The target is an iron chaperone from Bacteroidota.

Target sequence: MNKTYKTIDEYIDLQEPRVRSVLERVRKAISKAAPNATETISYAMPTFKYYGYLVHFAVFKNHIGLYPSPDVIVAFEEELKEYKTSKKAVQFLLHKPIPYDLIANITKFRVKQNYDKAKKI

Starting binder: DNYFSIERVIKLIEILGKIDGLSEDEIDDKIIALRELYLDDDDDEDDDPELSEEKVLEFLEEQFPNLDKKLIRKVVEKQLN

Predicted starting complex, target first:
């Protein structure tokens, strides 16, 4: 009701045609790496959950933003050296190859983090 | 009483960025910063958080230091309508 997008399908369908296939490939890389995660929209962006927030992603005019957690930005510092990062996000330029395997590996790391945290009660 | 969804604050950033003459990349960096502010909450529930008007003004004033604070407040008030 207050959300512009209710599903990841709706989010992608409202984007320019030129980015839809890239967004579906990012979505697929994450879902394949986290087969038990659920999809939603949070913070106005595609979101995966598995024992809490897992990863978010969004499209900007010239890049894809991935929000995997501050822990990932630190833990994957070497793999992320060529990309622009902030405290909680990494940017992948749309005119360059999107690193779907890296996105998948980041997702697997987050799956393990959330699972281990949830089981240490 | 005045609370803002992330979508409304994103729109405010776009408006103020155009007024400030910022590039699209500079505007996008501020949207990233906004999302990081919302993501500071370690929330296990998927409730879309809202920011108070006070917090929105504080963020926007920080992000647009070259704009007059009265202009920023006027733009924020206009988006309440």
């Amino acid at each position: 009701m207050n959300k512009t997008y209710k599903t990841i399908d709706e989010y992608i369908d409202l984007q320019e045609p030129r980015v839809r296939s890239v967004l579906e490939r990012v979505r697929k890389a994450i879902s394949k790496a986290a087969p038990n995660a659920t999809e939603t929209i949070s913070y106005a962006m595609p979101t995966f959950k598995y024992y809490g927030y897992l990863v978010h992603f969004a499209v900007f005019k010239n890049h894809i933003g991935l929000y995997p957690s501050p822990d990932v930005i630190v833990a994957f510092e070497e793999e992320l050296k060529e990309y622009k990062t902030s405290k909680k996000a990494v940017q992948f330029l749309l005119h360059k190859p999107i690193p779907y395997d890296l996105i998948a590996n980041i997702t697997k790391f987050r799956v393990k983090q959330n699972y281990d945290k949830a089981k240490k009660i | 009483d005045n609370y803002f969804s992330i979508e409304r604050v994103i729109k405010l950033i776009e408006i103020l960025g155009k007024i400030d003459g910022l590039s699209e990349d500079e505007i996008d960096d501020k949207i990233i910063a906004l999302r990081e502010l919302y993501l500071d909450d370690d929330d296990d529930e998927d409730d879309d958080p809202e920011l108070s008007e006070e917090k929105v003004l504080e963020f926007l004033e920080e992000q647009f230091p070259n704009l007059d604070k009265k202009l920023i407040r006027k733009v924020v008030e206009k988006q309440l309508n």

Every structure and outcome here is a computed prediction, with no binding measurement behind it.

## Mutant 1: E7->A

We begin in the binder's first helix, where E7 rests against the target's A44. Shortening it with E7->A gives a predicted gain, and we keep the substitution. Alanine only grazes target T4 and A44, while binder D40 picks up a backbone hydrogen bond to target Y43 and two packing contacts fade elsewhere. Perhaps a small, neutral side chain lets the helix settle more comfortably.

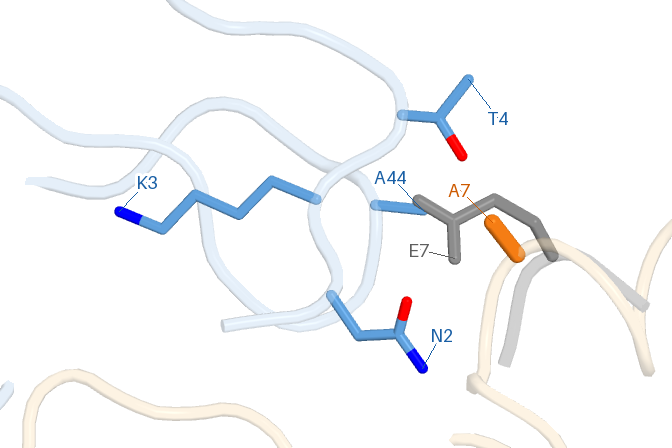
E7->A near target T4 and A44, with the old side chain gray, the new one orange and target residues blue. The close-ups each come from a single predicted structure, whose polar contacts are dashed; only those that persist from model to model count as bonds in the text.

## Mutant 2: E24->L, D48->H

Binder E24, in the second helix, lies against target K61, and loop residue D48 touches target S42 and hydrogen-bonds to the backbone of Y43. Together, E24->L and D48->H bring a large predicted loss. The binder can no longer be placed reliably. Losing either acid could matter, since one complements a lysine and the other accepts a hydrogen bond.

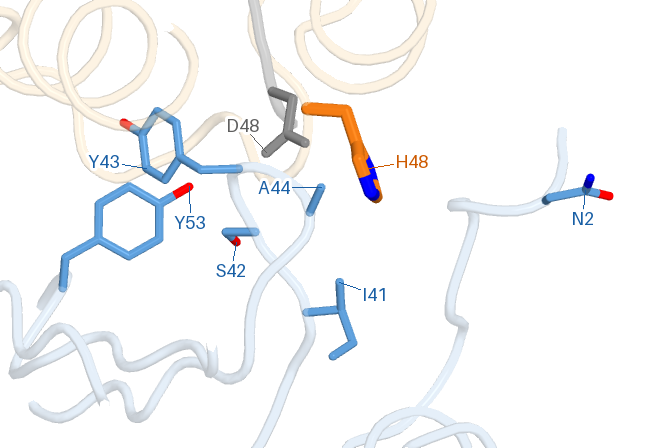
D48->H beside target S42, Y43 and A44.

## Mutant 3: Y38->F, D42->N

Next come Y38->F, at a helix residue that brushes target Y43, and D42->N, at a loop residue salt-bridged to target K117. The prediction is a loss. F38 packs against Y43, but N42 offers K117 only a hydrogen bond, and binder D40 loses its backbone bond. Weaker charge pairing may contribute, though we cannot separate the substitutions.

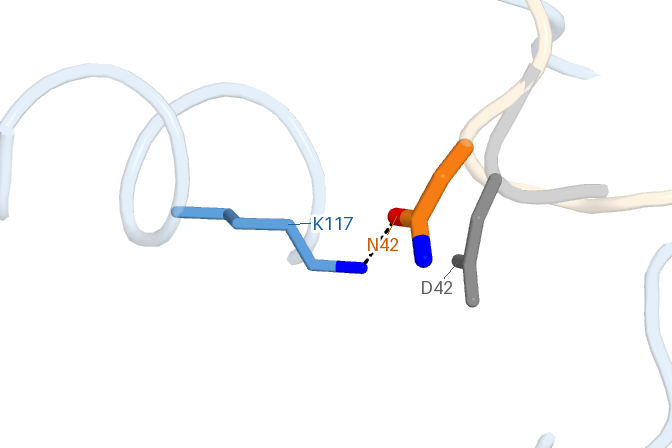
D42->N with target K117.

## Mutant 4: D41->L

In the same binder loop, D41 sits against target S69 and P70. We see a predicted loss for D41->L. Leucine finds no lasting partner, and despite some new packing nearby, binder R35 and E36 each give up a hydrogen bond. The aspartate may help shape the loop and position its neighbors.

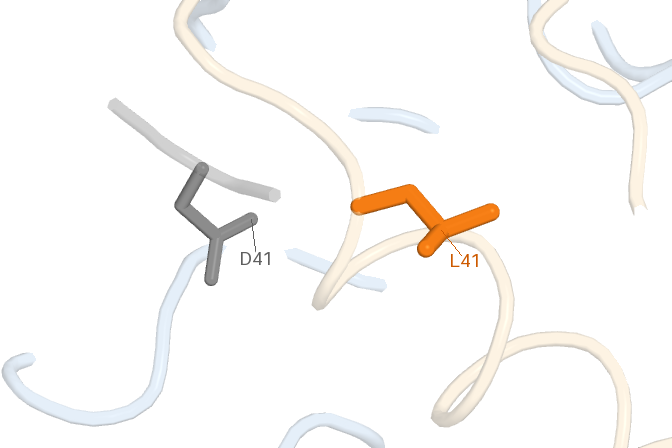
D41->L, with the old binder laid onto the new pose.

## Mutant 5: E36->F

Binder E36, late in the second helix, hydrogen-bonds to target S86, lies against K88 and bonds to it through the backbone. E36->F produces a large predicted loss, leaving no trustworthy pose. This substitution stands alone, so the position clearly matters. A phenyl ring probably cannot replace a carboxylate beside this polar, lysine-rich loop.

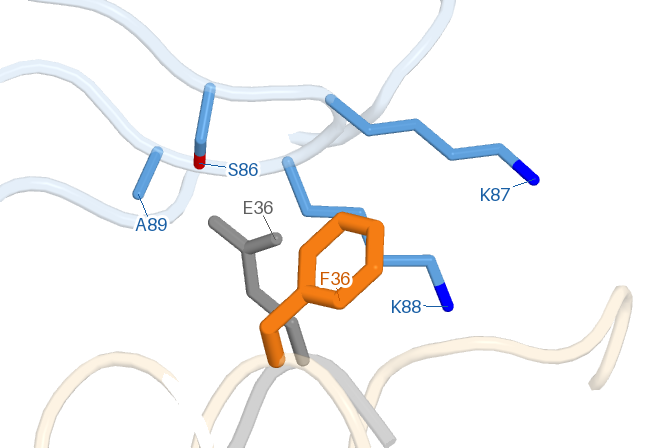
E36->F beside target S86, K87 and K88.

## Mutant 6: A7->Y

Back at binder position 7, alanine makes only glancing contact with target T4 and A44. The result of A7->Y is a predicted loss. Tyrosine reaches target K3, T4, Y5 and A44, even bonding to the Y5 backbone, but binder D40 loses its bond to target Y43, and D41 leaves target S69. Both glutamate and tyrosine trail alanine, suggesting that bulk here unsettles contacts elsewhere.

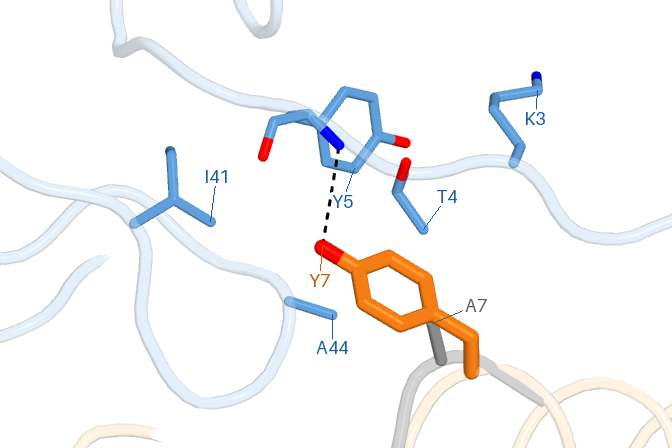
A7->Y among target K3, T4, Y5 and A44.

## Mutant 7: R35->S, L39->N

Binder R35 bonds to the backbone of target Y43 and A44 and lies against M45 and Y67. Just beyond the helix, binder L39 nestles among target Y43, H56 and Y67, with a backbone bond to K88. With R35->S and L39->N, the predicted loss is large and the placement uncertain. These smaller, polar replacements probably leave an aromatic patch poorly covered.

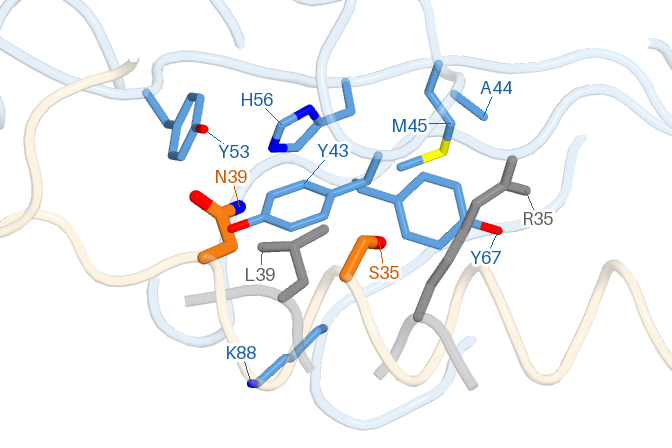
R35->S and L39->N near target Y43, M45, H56 and Y67.

## Mutant 8: S5->N, E36->Y

Here S5->N changes a binder loop residue that skims target N2, and E36->Y replaces the partner of target S86 and K88. A large predicted loss follows, with no dependable binding mode. Given the phenylalanine result, position 36 is the likelier cause, and a hydroxyl on the ring seems no substitute for the acid.

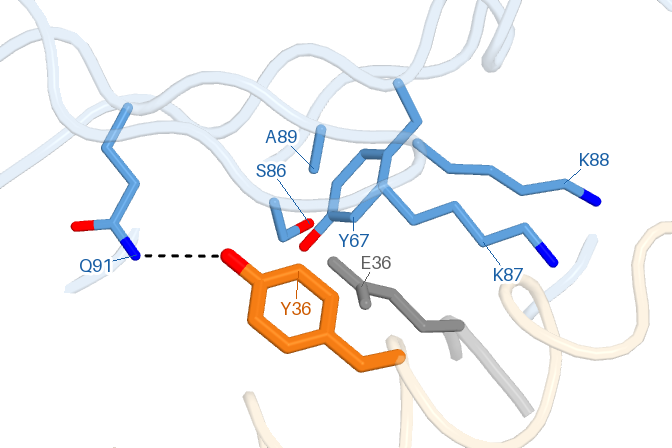
E36->Y near target S86, K88 and Q91.

## Mutant 9: A7->I, I10->D, E36->I

Binder A7 and I10 both lightly touch target A44, while E36 holds target S86 and K88. Combining A7->I, I10->D and E36->I gives a large predicted loss, and the pose is unresolved. Removing the glutamate may suffice to explain it, although added bulk at 7 or charge at 10 could contribute.

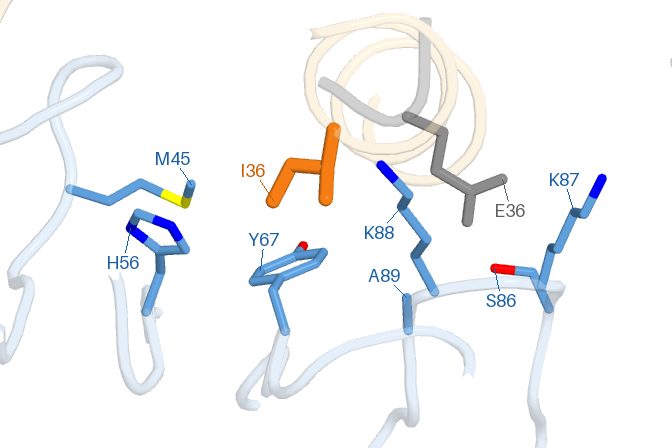
E36->I beside target S86, K87 and K88.

## Mutant 10: S5->Y, I6->R, E24->I

Now we have S5->Y, at the edge of target N2; I6->R, where the first helix meets target Y43; and E24->I, against target K61. The predicted loss is large, and no convincing complex forms. Arginine may suit the tyrosine contact poorly, and a hydrophobic residue again replaces the acid beside K61, but neither effect is isolated.

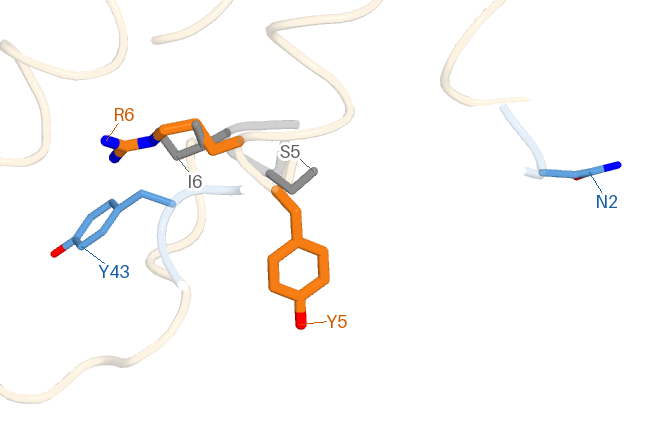
I6->R and S5->Y near target N2 and Y43.

## Mutant 11: Y3->N, L37->K

Neither binder Y3, in the opening loop, nor L37, in the second helix, has a lasting target contact. Y3->N with L37->K yields a predicted gain, and both carry forward. N3 stays clear of the target, and K37 merely brushes target K88, so contacts do not explain this. Making exposed positions polar may favor the binder's own fold.

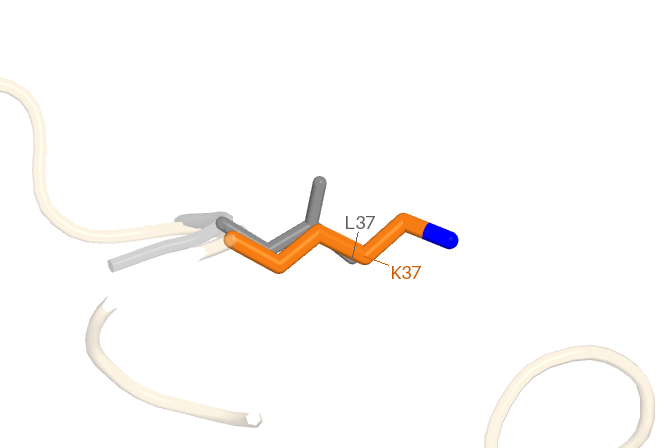
The binder substitution L37->K.

## Mutant 12: D25->E, D28->V

Along the second helix, binder D25 hydrogen-bonds to target N62, while D28 touches target F60 and bonds to the K61 backbone. For D25->E with D28->V, we get a large predicted loss and an unreliable pose. Glutamate keeps the charge, whereas valine cannot make the side-chain hydrogen bond and suits helices poorly, making it the stronger suspect.

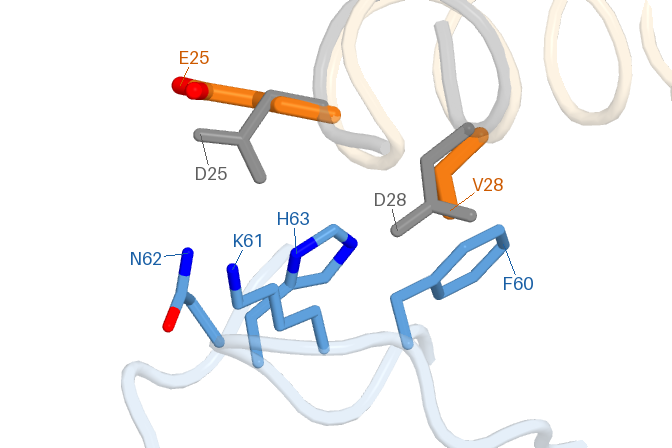
D25->E and D28->V near target F60, K61 and N62, with the mutant laid onto the earlier pose.

## Mutant 13: I32->M, R35->H

Binder I32 leans on target F60, and R35 spans target Y43, A44, M45 and Y67. Making I32->M and R35->H brings a predicted gain, and this becomes the best design so far. Methionine reaches F60, H63, Y67 and Q91. Histidine gives up the A44 bond but keeps the other contacts and adds a hydrogen bond to Y67. Binder E36 also gains a bond to the target's K87 backbone. A flexible chain and a polar ring plausibly fit this aromatic surface better, though they share the credit.

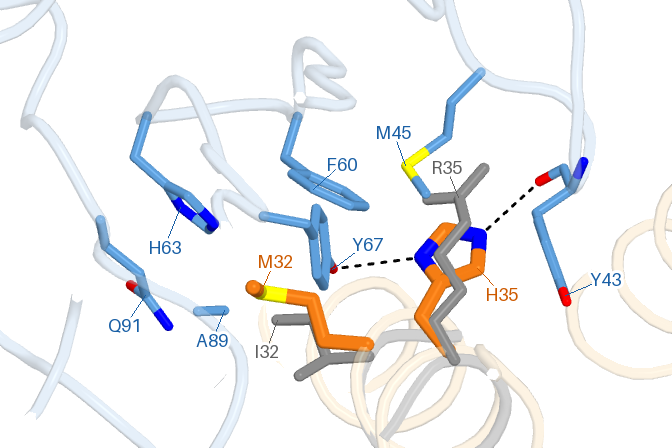
R35->H and I32->M among target Y43, F60, H63 and Y67.

## Mutant 14: K11->I, D25->E, L39->I

Binder K11 touches target M1, D25 bonds to target N62, and L39 sits among target Y43, H56 and Y67. K11->I, D25->E and L39->I together make a predicted gain, so all three stay. I11 contacts target M1 and K3, binder A7 also meets K3, I39 preserves leucine's contacts, and E25 only skims N62. Better packing along the first helix may be responsible. That E25 is tolerated here adds suspicion to the earlier D28->V.

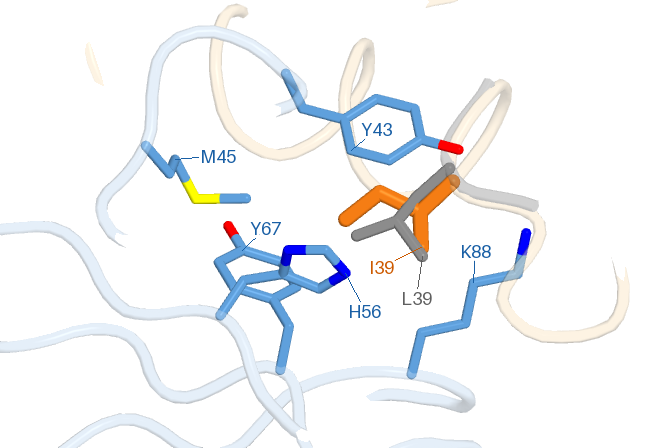
L39->I among target Y43, H56 and Y67.

## Mutant 15: E25->W

Binder E25 has just that light contact with target N62. E25->W comes out as a predicted loss, although tryptophan does pack against N62. The extra contact probably cannot repay putting a large hydrophobic ring, in place of an acid, at a polar edge.

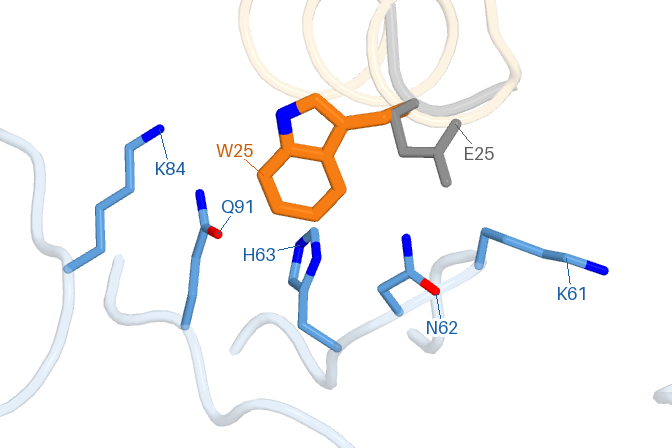
E25->W near target K61, N62 and K84.

## Mutant 16: S5->L

Binder S5 now has no persistent target partner. With S5->L, the prediction is a loss. Leucine finds no partner either. Binder N2 and N3 gain target contacts, but binder D48 and P49 lose their hold on target S42 and Y43. The binder's opening residues may be displacing that later loop.

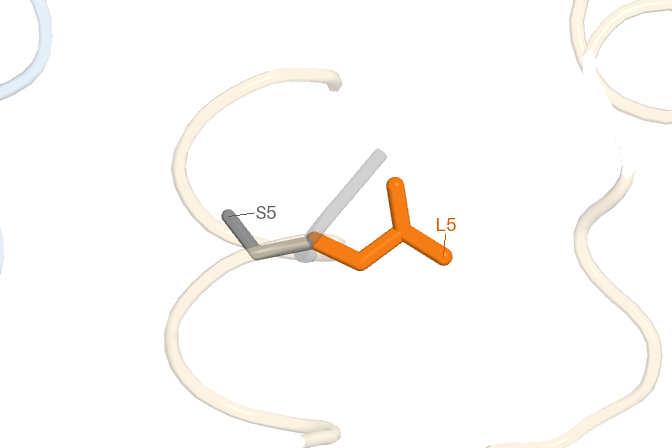
The binder substitution S5->L.

## Mutant 17: N2->Y, D42->N

Binder N2 makes no regular target contact, and D42 now only grazes target K117. N2->Y with D42->N leaves predicted binding essentially unchanged, and we adopt neither. Y2 stays unengaged and N42 still grazes K117. With the salt bridge already gone, the charge at 42 may matter little.

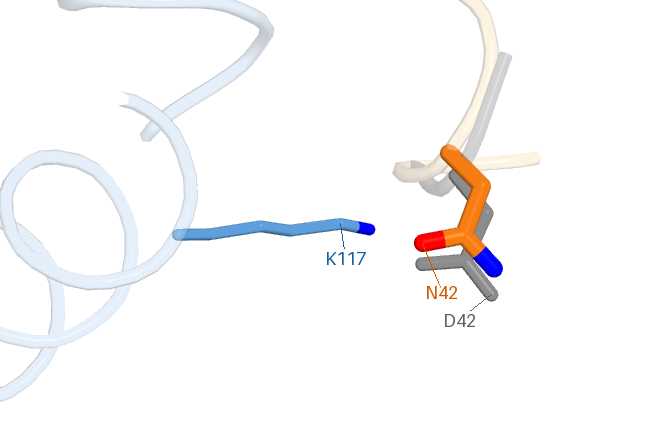
D42->N with target K117.

## Mutant 18: I11->W, D28->K, K37->Y

Binder I11 rests on target M1 and K3, D28 engages target F60 and the K61 backbone, and K37 brushes target K88. I11->W, D28->K and K37->Y cause a large predicted loss, with no credible docking. Lysine at 28 cannot accept a hydrogen bond and puts positive charge near K61, though either new aromatic could also hurt.

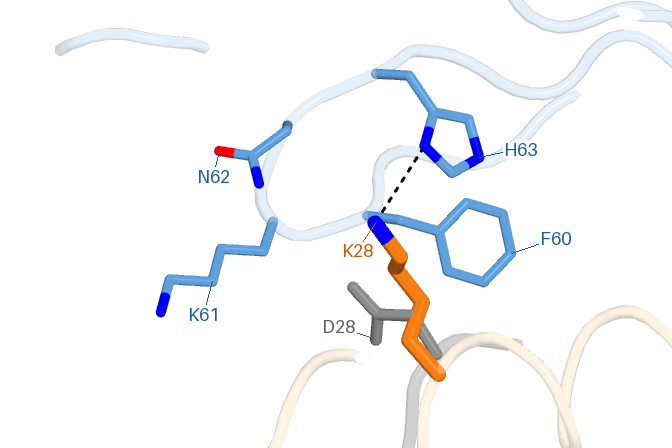
D28->K beside target F60, K61 and H63.

## What this target wants

The best design overall is mutant 14, a large predicted gain over the start, with a confidently modelled interface. It carries Y3->N, E7->A, K11->I, D25->E, I32->M, R35->H, L37->K and L39->I.

Final binder: DNNFSIARVIILIEILGKIDGLSEEEIDDKIMALHEKYIDDDDDEDDDPELSEEKVLEFLEEQFPNLDKKLIRKVVEKQLN

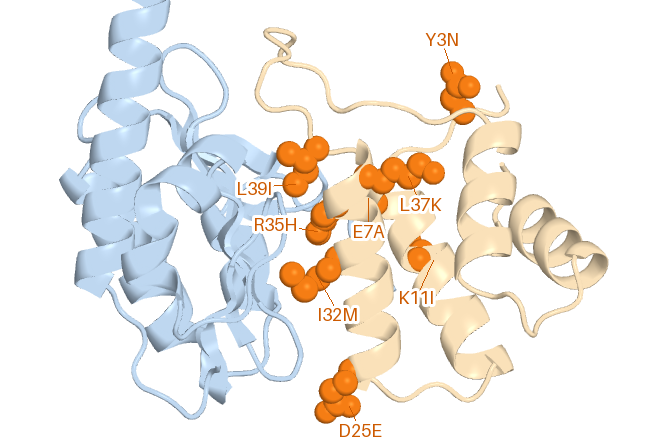
The final complex, with the target pale blue, the binder pale orange and substituted side chains as orange spheres.

The predictions favor a hydrophobic center: binder I31 and M32 on target F60, and I6 and I39 against target Y43. Between these patches, binder H35 both packs and hydrogen-bonds, reaching target Y43 and Y67. The first helix does best with a small residue at 7 and accommodates isoleucine at 11, beside target M1 and K3.

Around that center, they favor acids. The clearest case is binder E36, facing target S86 through K88. Binder D41 also matters, and ends up bonded to target H56. Binder E24 and D28 at target K61, and D48 at target Y43, look worth keeping, although they were only changed alongside other residues.

The predictions disfavor trading those acids for hydrophobic groups, shrinking 35 and 39 together to small polar residues, and adding hydrophobic bulk at 5, 7 or 25, where new contacts come with a predicted loss in binding.